# Sequence changes in a minibinder against a DUF2344 protein

The target was a DUF2344 domain-containing protein from Euryarchaeota. Its site combined helices and loops bearing aromatic, aliphatic and charged side chains.

Target sequence: MSTNIRKLAGFVKALEKIGFNFNVRLFNNRLKLQKFVFLAKQYGIDLGYNFNLYIRGPYSPLLAEDYYRLSEEIEPIRVELPDDFLRLIKNKSERWLELASTVVMVKNRYPSIDDEKIIKIVLGNKPFTNEKELKKIICKLRKHKAI

Starting minibinder, 87 residues: MKKRKLSPEELEELGKEAFEIMLRVAEKRLENPNFKPKERYLVEYLFEDGGYPEYEVESKEAALRLIEYIARYPDEDEPVVDVEEIE

Predicted structure:
């Protein structure tokens, strides 16, 4: 049994503190867990999954394989989640998480990029959002030290 | 390759290629805002939650590869997909 799935089990358990009770049968839960694990990397919480950009933001196929296995008897490794991380993600919608994680992924790919250029890239691929919404998301990400 | 189930590792490799395709036009426009590829295809996805990401790509082959990538991902919503050549 790999260390990754044991850390994932502990991570999912810790998320219960903000009311997230992971149910793998629910698509919105699977989408949110992908974004939570990705965003947690910004706080030094690395469960060992690699992420690529997908049409709904960052995604890891190995994470998906493992979260279907959480119904097995998995001995969790305790994972401590910083308050800034929990406040960032608590009660956030799928739309918000998709956009925020996409912003973070663009920033990670282009570390010297300024906010205006991040917004241009994201708007180019996600025309359903706007500059005002993305500025608010970037502000929240900075407030909670994700970027 | 035929429509066999891909391993997670194979999906990660396909995802790296798709990532490059999805960002390539946007990257070129960071340096040249007026950049226009010789061939232009728009790949559009429509989700029930009202999100509709779209990707401008530089060839029909790149568009088909994005569509193949989405078709291979096991846990995604099934969006309506449209592809068109644009000017």
């Amino acid at each position: 049994m790999s260390t990754n799935i044991r850390k994932l089990a502990g991570f999912v358990k810790a998320l219960e503190k903000i009311g997230f009770n992971f149910n793998v049968r629910l698509f919105n839960n699977r989408l949110k867990l992908q974004k939570f694990v990705f965003l947690a990397k910004q706080y030094g919480i690395d469960l060992g999954y690699n992420f690529n950009l997908y049409i709904r933001g960052p995604y890891s196929p190995l994470l998906a394989e493992d979260y279907y296995r959480l119904s097995e008897e998995i001995e969790p490794i305790r994972v401590e989640l910083p308050d800034d991380f929990l406040r960032l993600i608590k009660n956030k919608s799928e739309r918000w998480l998709e956009l925020a994680s996409t912003v973070v992924m663009v920033k990670n790919r282009y570390p010297s990029i300024d906010d205006e250029k991040i917004i241009k890239i994201v708007l180019g691929n996600k025309p359903f959002t706007n500059e005002k919404e993305l500025k608010k998301i970037i502000c929240k990400l900075r407030k909670h030290k994700a970027i | 390759m035929k429509k066999r189930k891909l391993s997670p590792e194979e999906l990660e490799e396909l995802g790296k290629e798709a990532f490059e395709i999805m960002l390539r036009v946007a990257e070129k426009r960071l340096e040249n805002p007026n950049f226009k590829p010789k061939e232009r295809y728009l790949v559009e996805y429509l989700f029930e939650d009202g999100g509709y990401p779209e990707y401008e790509v530089e060839s029909k082959e790149a568009a088909l590869r994005l569509i193949e990538y989405i078709a291979r991902y096991p846990d995604e919503d099934e969006p309506v997909v449209d592809v068109e050549e644009i000017e």

All structures and binding outcomes here were computed, not measured. Each round changed the parent sequence, meaning the best binder up to that point, and "position" always refers to the binder.

## 1. Positions 49 and 55

D to H at position 49 with Y to N at position 55 was predicted to be highly detrimental to binding. D49 had formed a salt bridge with target R56, and Y55 had rested against target I55 and N125. The variant could not be placed reliably, and neither change was tested alone.

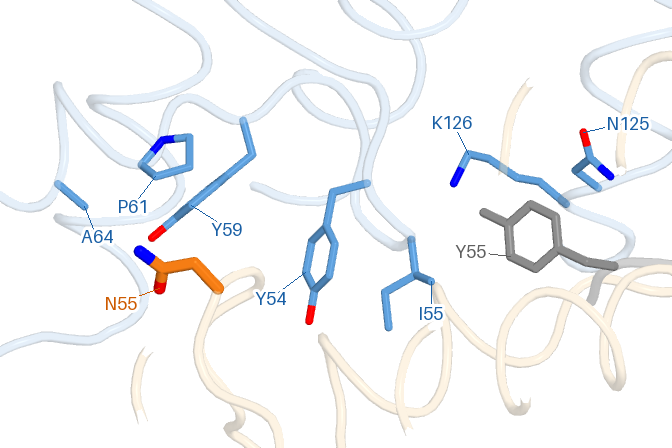
Y to N at position 55, overlaid on the parent's pose near target I55 and N125, with the old side chain gray, the new orange and target residues blue. Each close-up shows one of several predicted models, with close polar atoms joined by dashes; the discussion ignores those that don't recur across predictions.

## 2. Positions 15 and 52

G to V at position 15 with Y to L at position 52 was predicted to reduce affinity. Valine met target N52 and Y54, while binder E12 lost its hydrogen bond to target N52. Leucine largely gave up the tyrosine's contacts with target P127 and F128. Either change could have contributed.

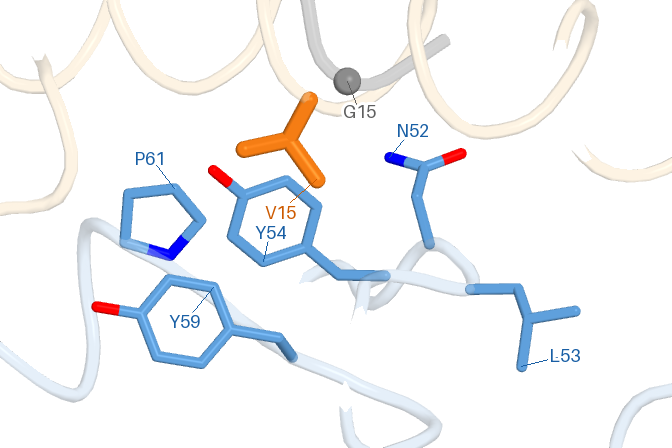
G to V at position 15, near target N52 and Y54.

## 3. Position 47

In silico, F to Q at position 47 left affinity about the same. This loop residue stayed against target R56 and exchanged contact with target I55 for a hydrogen bond to target E98, possibly an even trade.

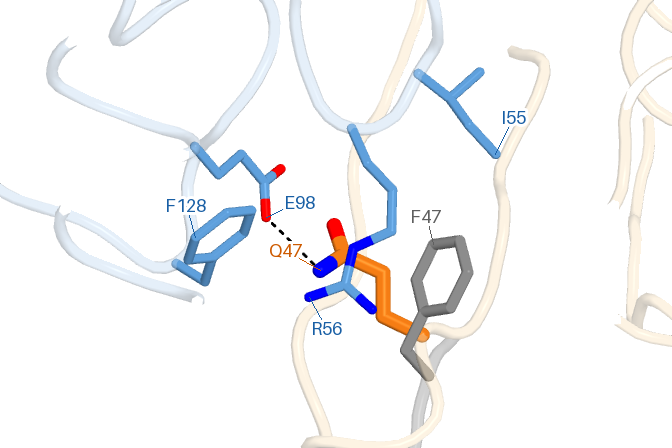
F to Q at position 47, with target I55, R56 and E98.

## 4. Position 52

For modelled binding, Y to W at position 52 was neutral. Tyrosine had touched target P127 and F128, whereas tryptophan engaged only F128. An aromatic contact there may have been sufficient.

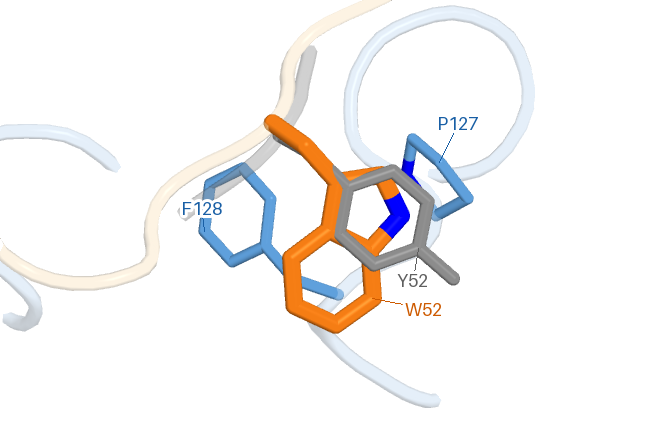
Y to W at position 52, beside target P127 and F128.

## 5. Position 75

D to L at position 75 was predicted to preserve affinity. Hydrogen bonds to target Y59, Y67 and Y68 gave way to packing against target Y54. New hydrogen bonds from binder Y73 and P74 may have compensated.

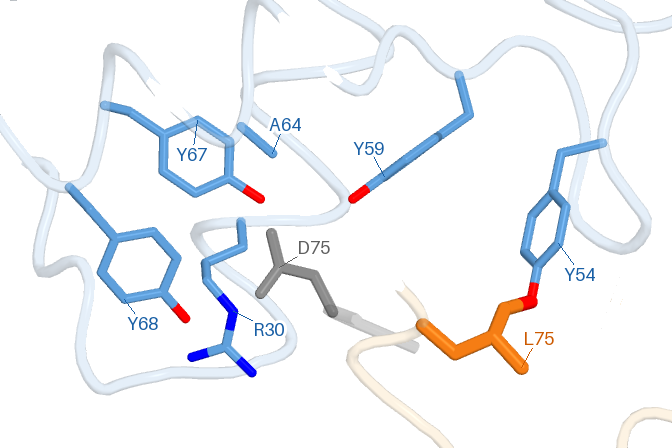
D to L at position 75, among target Y54, Y59, Y67 and Y68.

## 6. Positions 22 and 23

M to S at position 22 with L to M at position 23 hardly altered computed affinity. In the first helix, residue 22 lost contact with target L53 and Y54, while residue 23 switched from target L53 to I121, perhaps offsetting the loss.

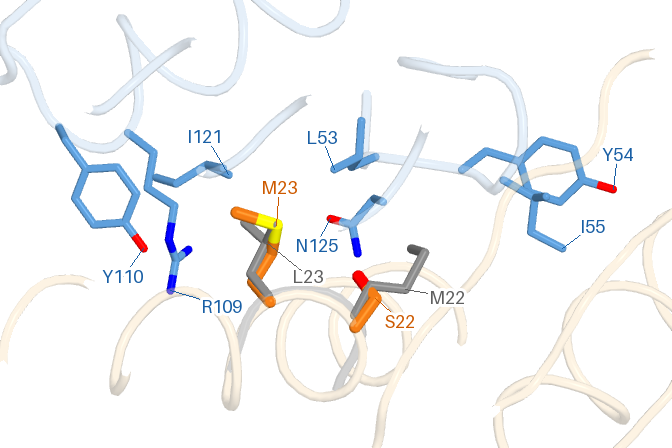
M to S at position 22 and L to M at position 23, near target L53, Y54 and I121.

## 7. Position 51

G to S at position 51 was predicted to benefit binding and became the first change carried forward. Glycine had only grazed target F128. Serine sat against that ring and hydrogen-bonded to target E98, and binder P53 also reached the ring, suggesting a better-seated loop.

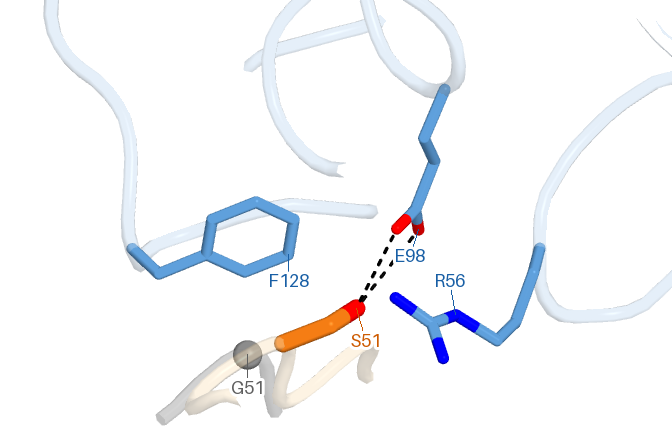
G to S at position 51, with target E98 and F128.

## 8. Position 27

E to F at position 27 was expected to maintain the parent sequence's affinity. The ring kept the glutamate's contact with target Y110 and added target I113 and I121. The contacts did not explain why this extra nonpolar packing brought no gain.

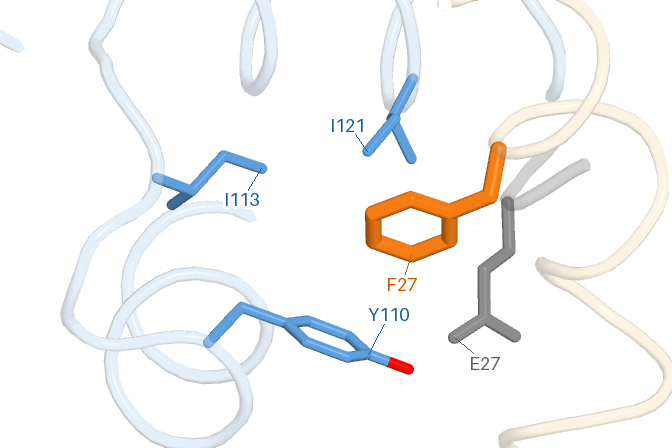
E to F at position 27, facing target Y110, I113 and I121.

## 9. Position 11

In silico, L to F at position 11 had little effect on affinity. The residue stayed on target P61 and added packing and a backbone hydrogen bond with target N52. Binder E76 lost contact with target Y54, possibly cancelling the gain.

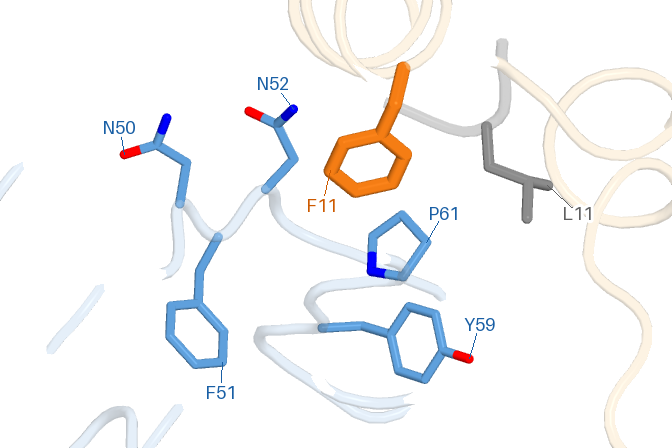
L to F at position 11, beside target N52 and P61.

## 10. Position 47

F to L at position 47 was beneficial for predicted binding and was retained. Leucine kept contact with target R56 but not target I55, which binder P79 now reached. Binder D75 gained a salt bridge to target R30, although binder S51 and Y55 lost hydrogen bonds. The smaller nonpolar side chain may have let the interface settle more favorably.

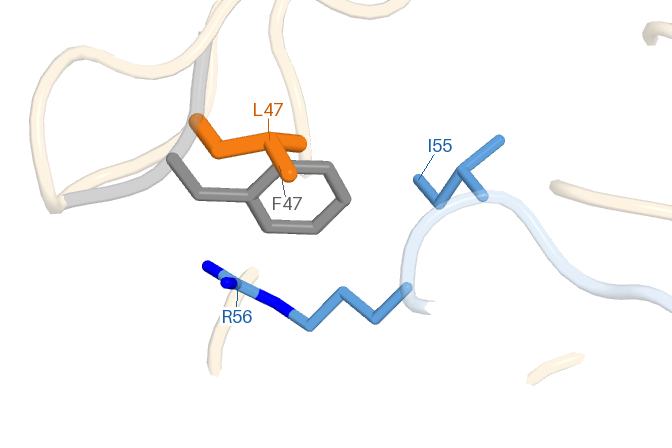
F to L at position 47, next to target I55 and R56.

## 11. Positions 8 and 51

P to R at position 8 with S to M at position 51 was predicted to weaken affinity. Proline had lain against target P61, L62 and E65, of which arginine kept only L62. Methionine retained target F128 and added target R95, but binder P53 left that phenylalanine. The two effects could not be separated.

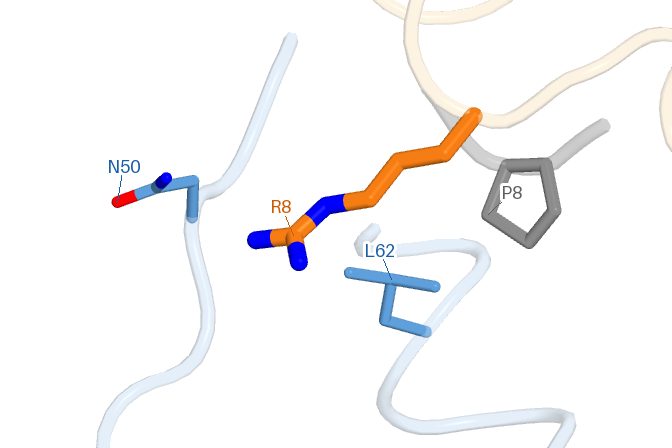
P to R at position 8, near target N50 and L62, with the old binder overlaid on the new pose.

## 12. Position 15

G to H at position 15 lowered computed affinity. Where glycine had only brushed target N52, histidine pressed against target N52 and P61. Binder E12 lost its hydrogen bond to that asparagine, as in round 2, suggesting that bulk here disturbed the helix's fit.

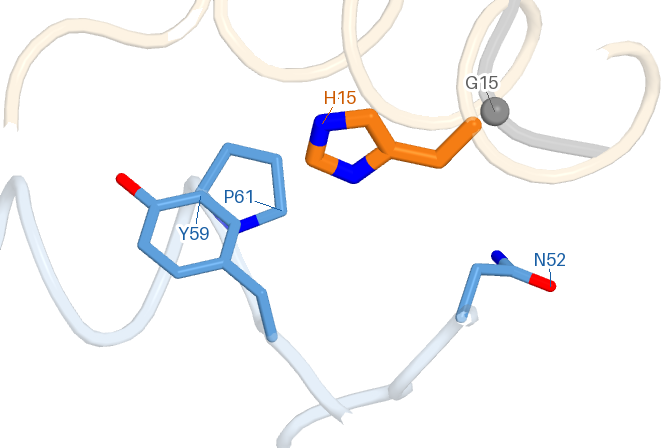
G to H at position 15, with target N52 and P61.

## 13. Position 52

For modelled binding, Y to L at position 52, now made alone, was detrimental. Unlike tyrosine, leucine scarcely reached target P127 and F128. Since tryptophan had been tolerated, this patch appeared to prefer a broad aromatic ring.

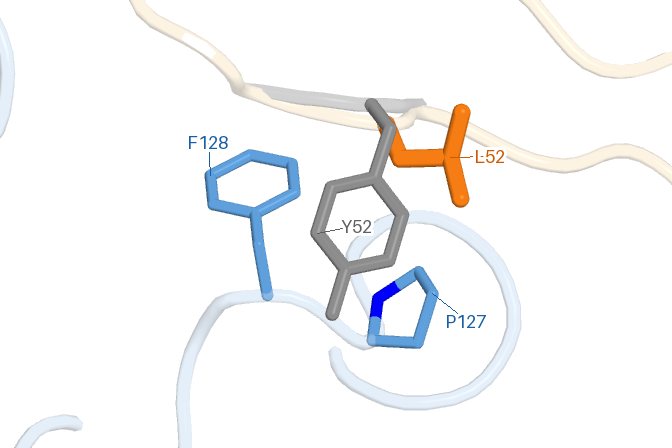
Y to L at position 52, beside target P127 and F128.

## 14. Positions 20 and 54

E to D at position 20 with E to Q at position 54 was predicted to enhance affinity, and both entered the parent sequence. Residue 20 kept its salt bridge to target R109, and residue 54 kept its backbone pairing with target N125 and contact with target P127. Elsewhere, binder L30 reached target I113, binder I70 hydrogen-bonded to target Y54, and binder E76 formed a salt bridge with target R56. The benefit may have been indirect, and neither change could be credited alone.

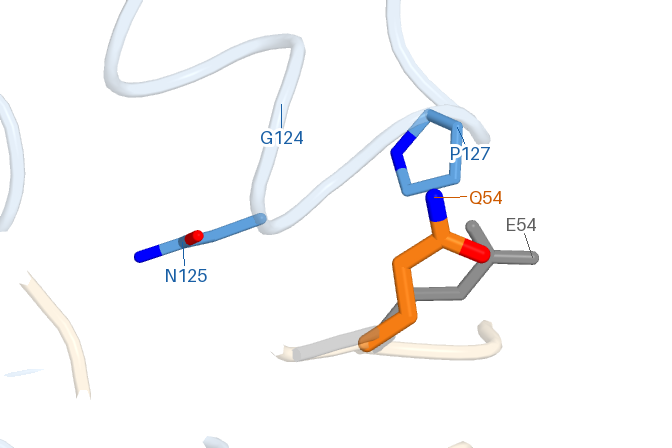
E to Q at position 54, alongside target N125 and P127.

## 15. Position 54

In silico, Q to Y at position 54 decreased affinity. This strand residue kept its contacts with target N125 and P127 and added a hydrogen bond to the former. However, binder L30 and I70 lost the interactions gained in round 14, which may have mattered more.

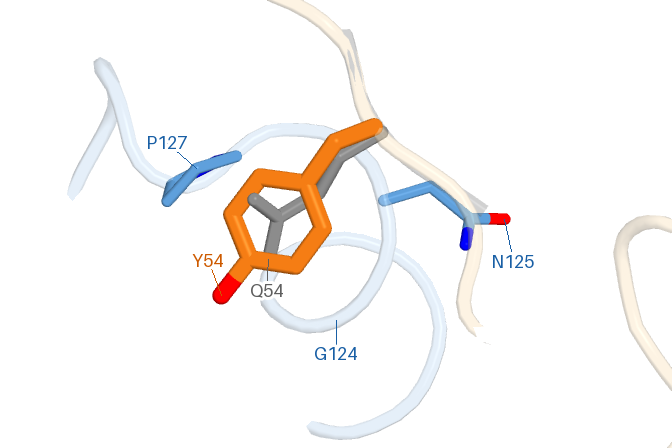
Q to Y at position 54, alongside target N125 and P127.

## 16. Position 75

D to W at position 75 was predicted to harm binding. Tryptophan lay against target Y54 and Y59 but gave up the salt bridge to target R30 and hydrogen bonds to target R30, Y67 and Y68. The R30 interactions had been absent when leucine was tolerated in round 5, so aspartate may have become harder to replace, or tryptophan may have been too large.

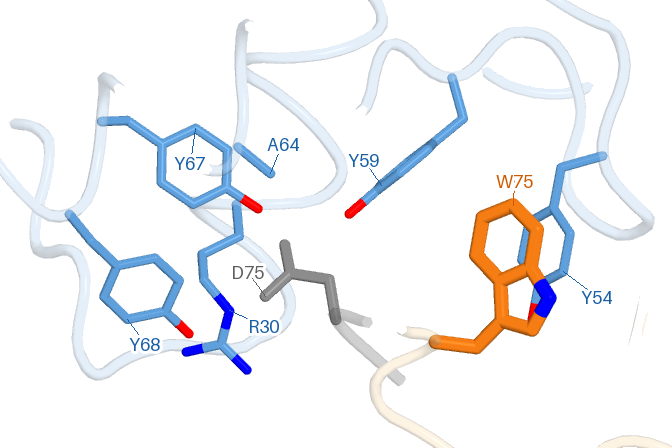
D to W at position 75, among target R30, Y54, Y59, Y67 and Y68.

## 17. Position 53

P to G at position 53 was predicted to preserve affinity. Glycine lost the proline's packing against target I55 and F128 and only skimmed target N125 and P127. A new hydrogen bond from binder Y45 to the backbone of target I55 may have compensated.

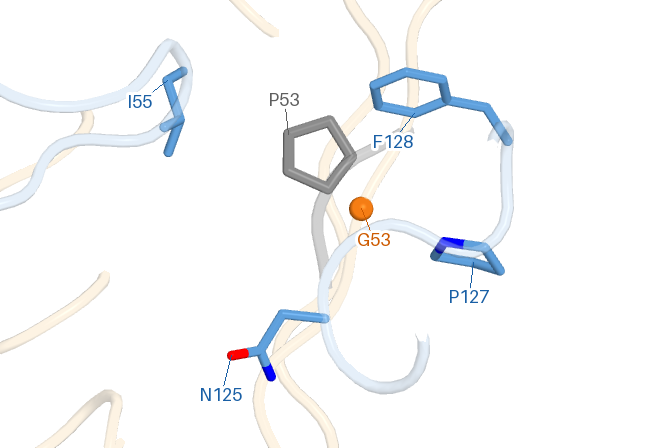
P to G at position 53, near target I55, N125, P127 and F128.

## 18. Positions 53 and 73

P to G at position 53 with Y to D at position 73 lowered modelled affinity. Residue 73 still engaged target Y54 but exchanged target Y59 for I55. Because the glycine alone had been neutral, the aspartate was the likely cause, perhaps because it replaced a ring with a charge on a largely nonpolar surface.

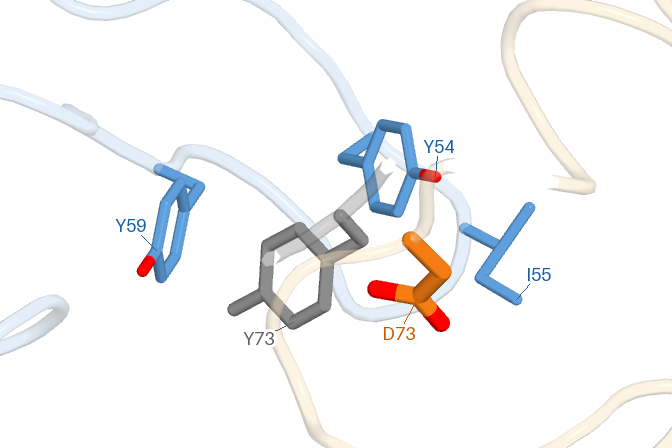
Y to D at position 73, with target Y54, I55 and Y59.

## Final design and target preferences

The best design came from round 14 and was predicted to bind far better than the start, with a confidently modelled interface. It carried E to D at position 20, F to L at position 47, G to S at position 51 and E to Q at position 54.

Final sequence: MKKRKLSPEELEELGKEAFDIMLRVAEKRLENPNFKPKERYLVEYLLEDGSYPQYEVESKEAALRLIEYIARYPDEDEPVVDVEEIE

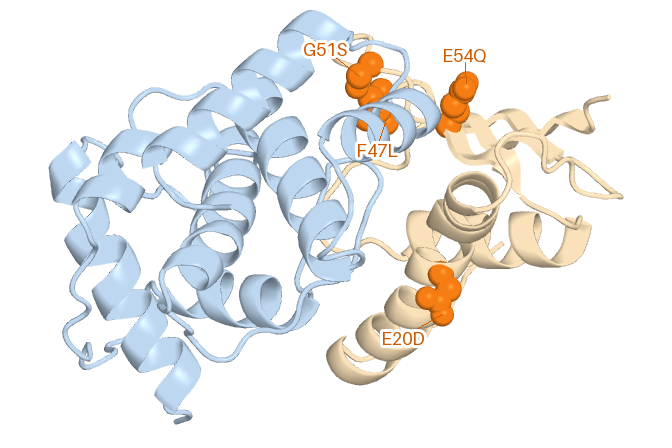
The final complex, with the target pale blue, the binder pale orange and side chains that differ from the start as orange spheres.

The predictions favored a binder that surrounded target L53, Y54 and I55 with nonpolar and aromatic side chains, including those at positions 19, 45, 55, 69, 70 and 73. At target P127 and F128, they favored an aromatic residue at position 52 and serine at position 51. Leucine was preferred at position 47, as was glutamine at position 54 together with aspartate at position 20. Acidic residues at positions 20, 49, 75 and 76 paired with target R109, R56 and R30.

The models disfavored bulk at position 15, leucine at position 52, tyrosine at position 54, tryptophan at position 75, probably aspartate at position 73, and above all the joint replacement of binder D49 and Y55. Larger side chains that added contacts did not reliably improve predicted binding.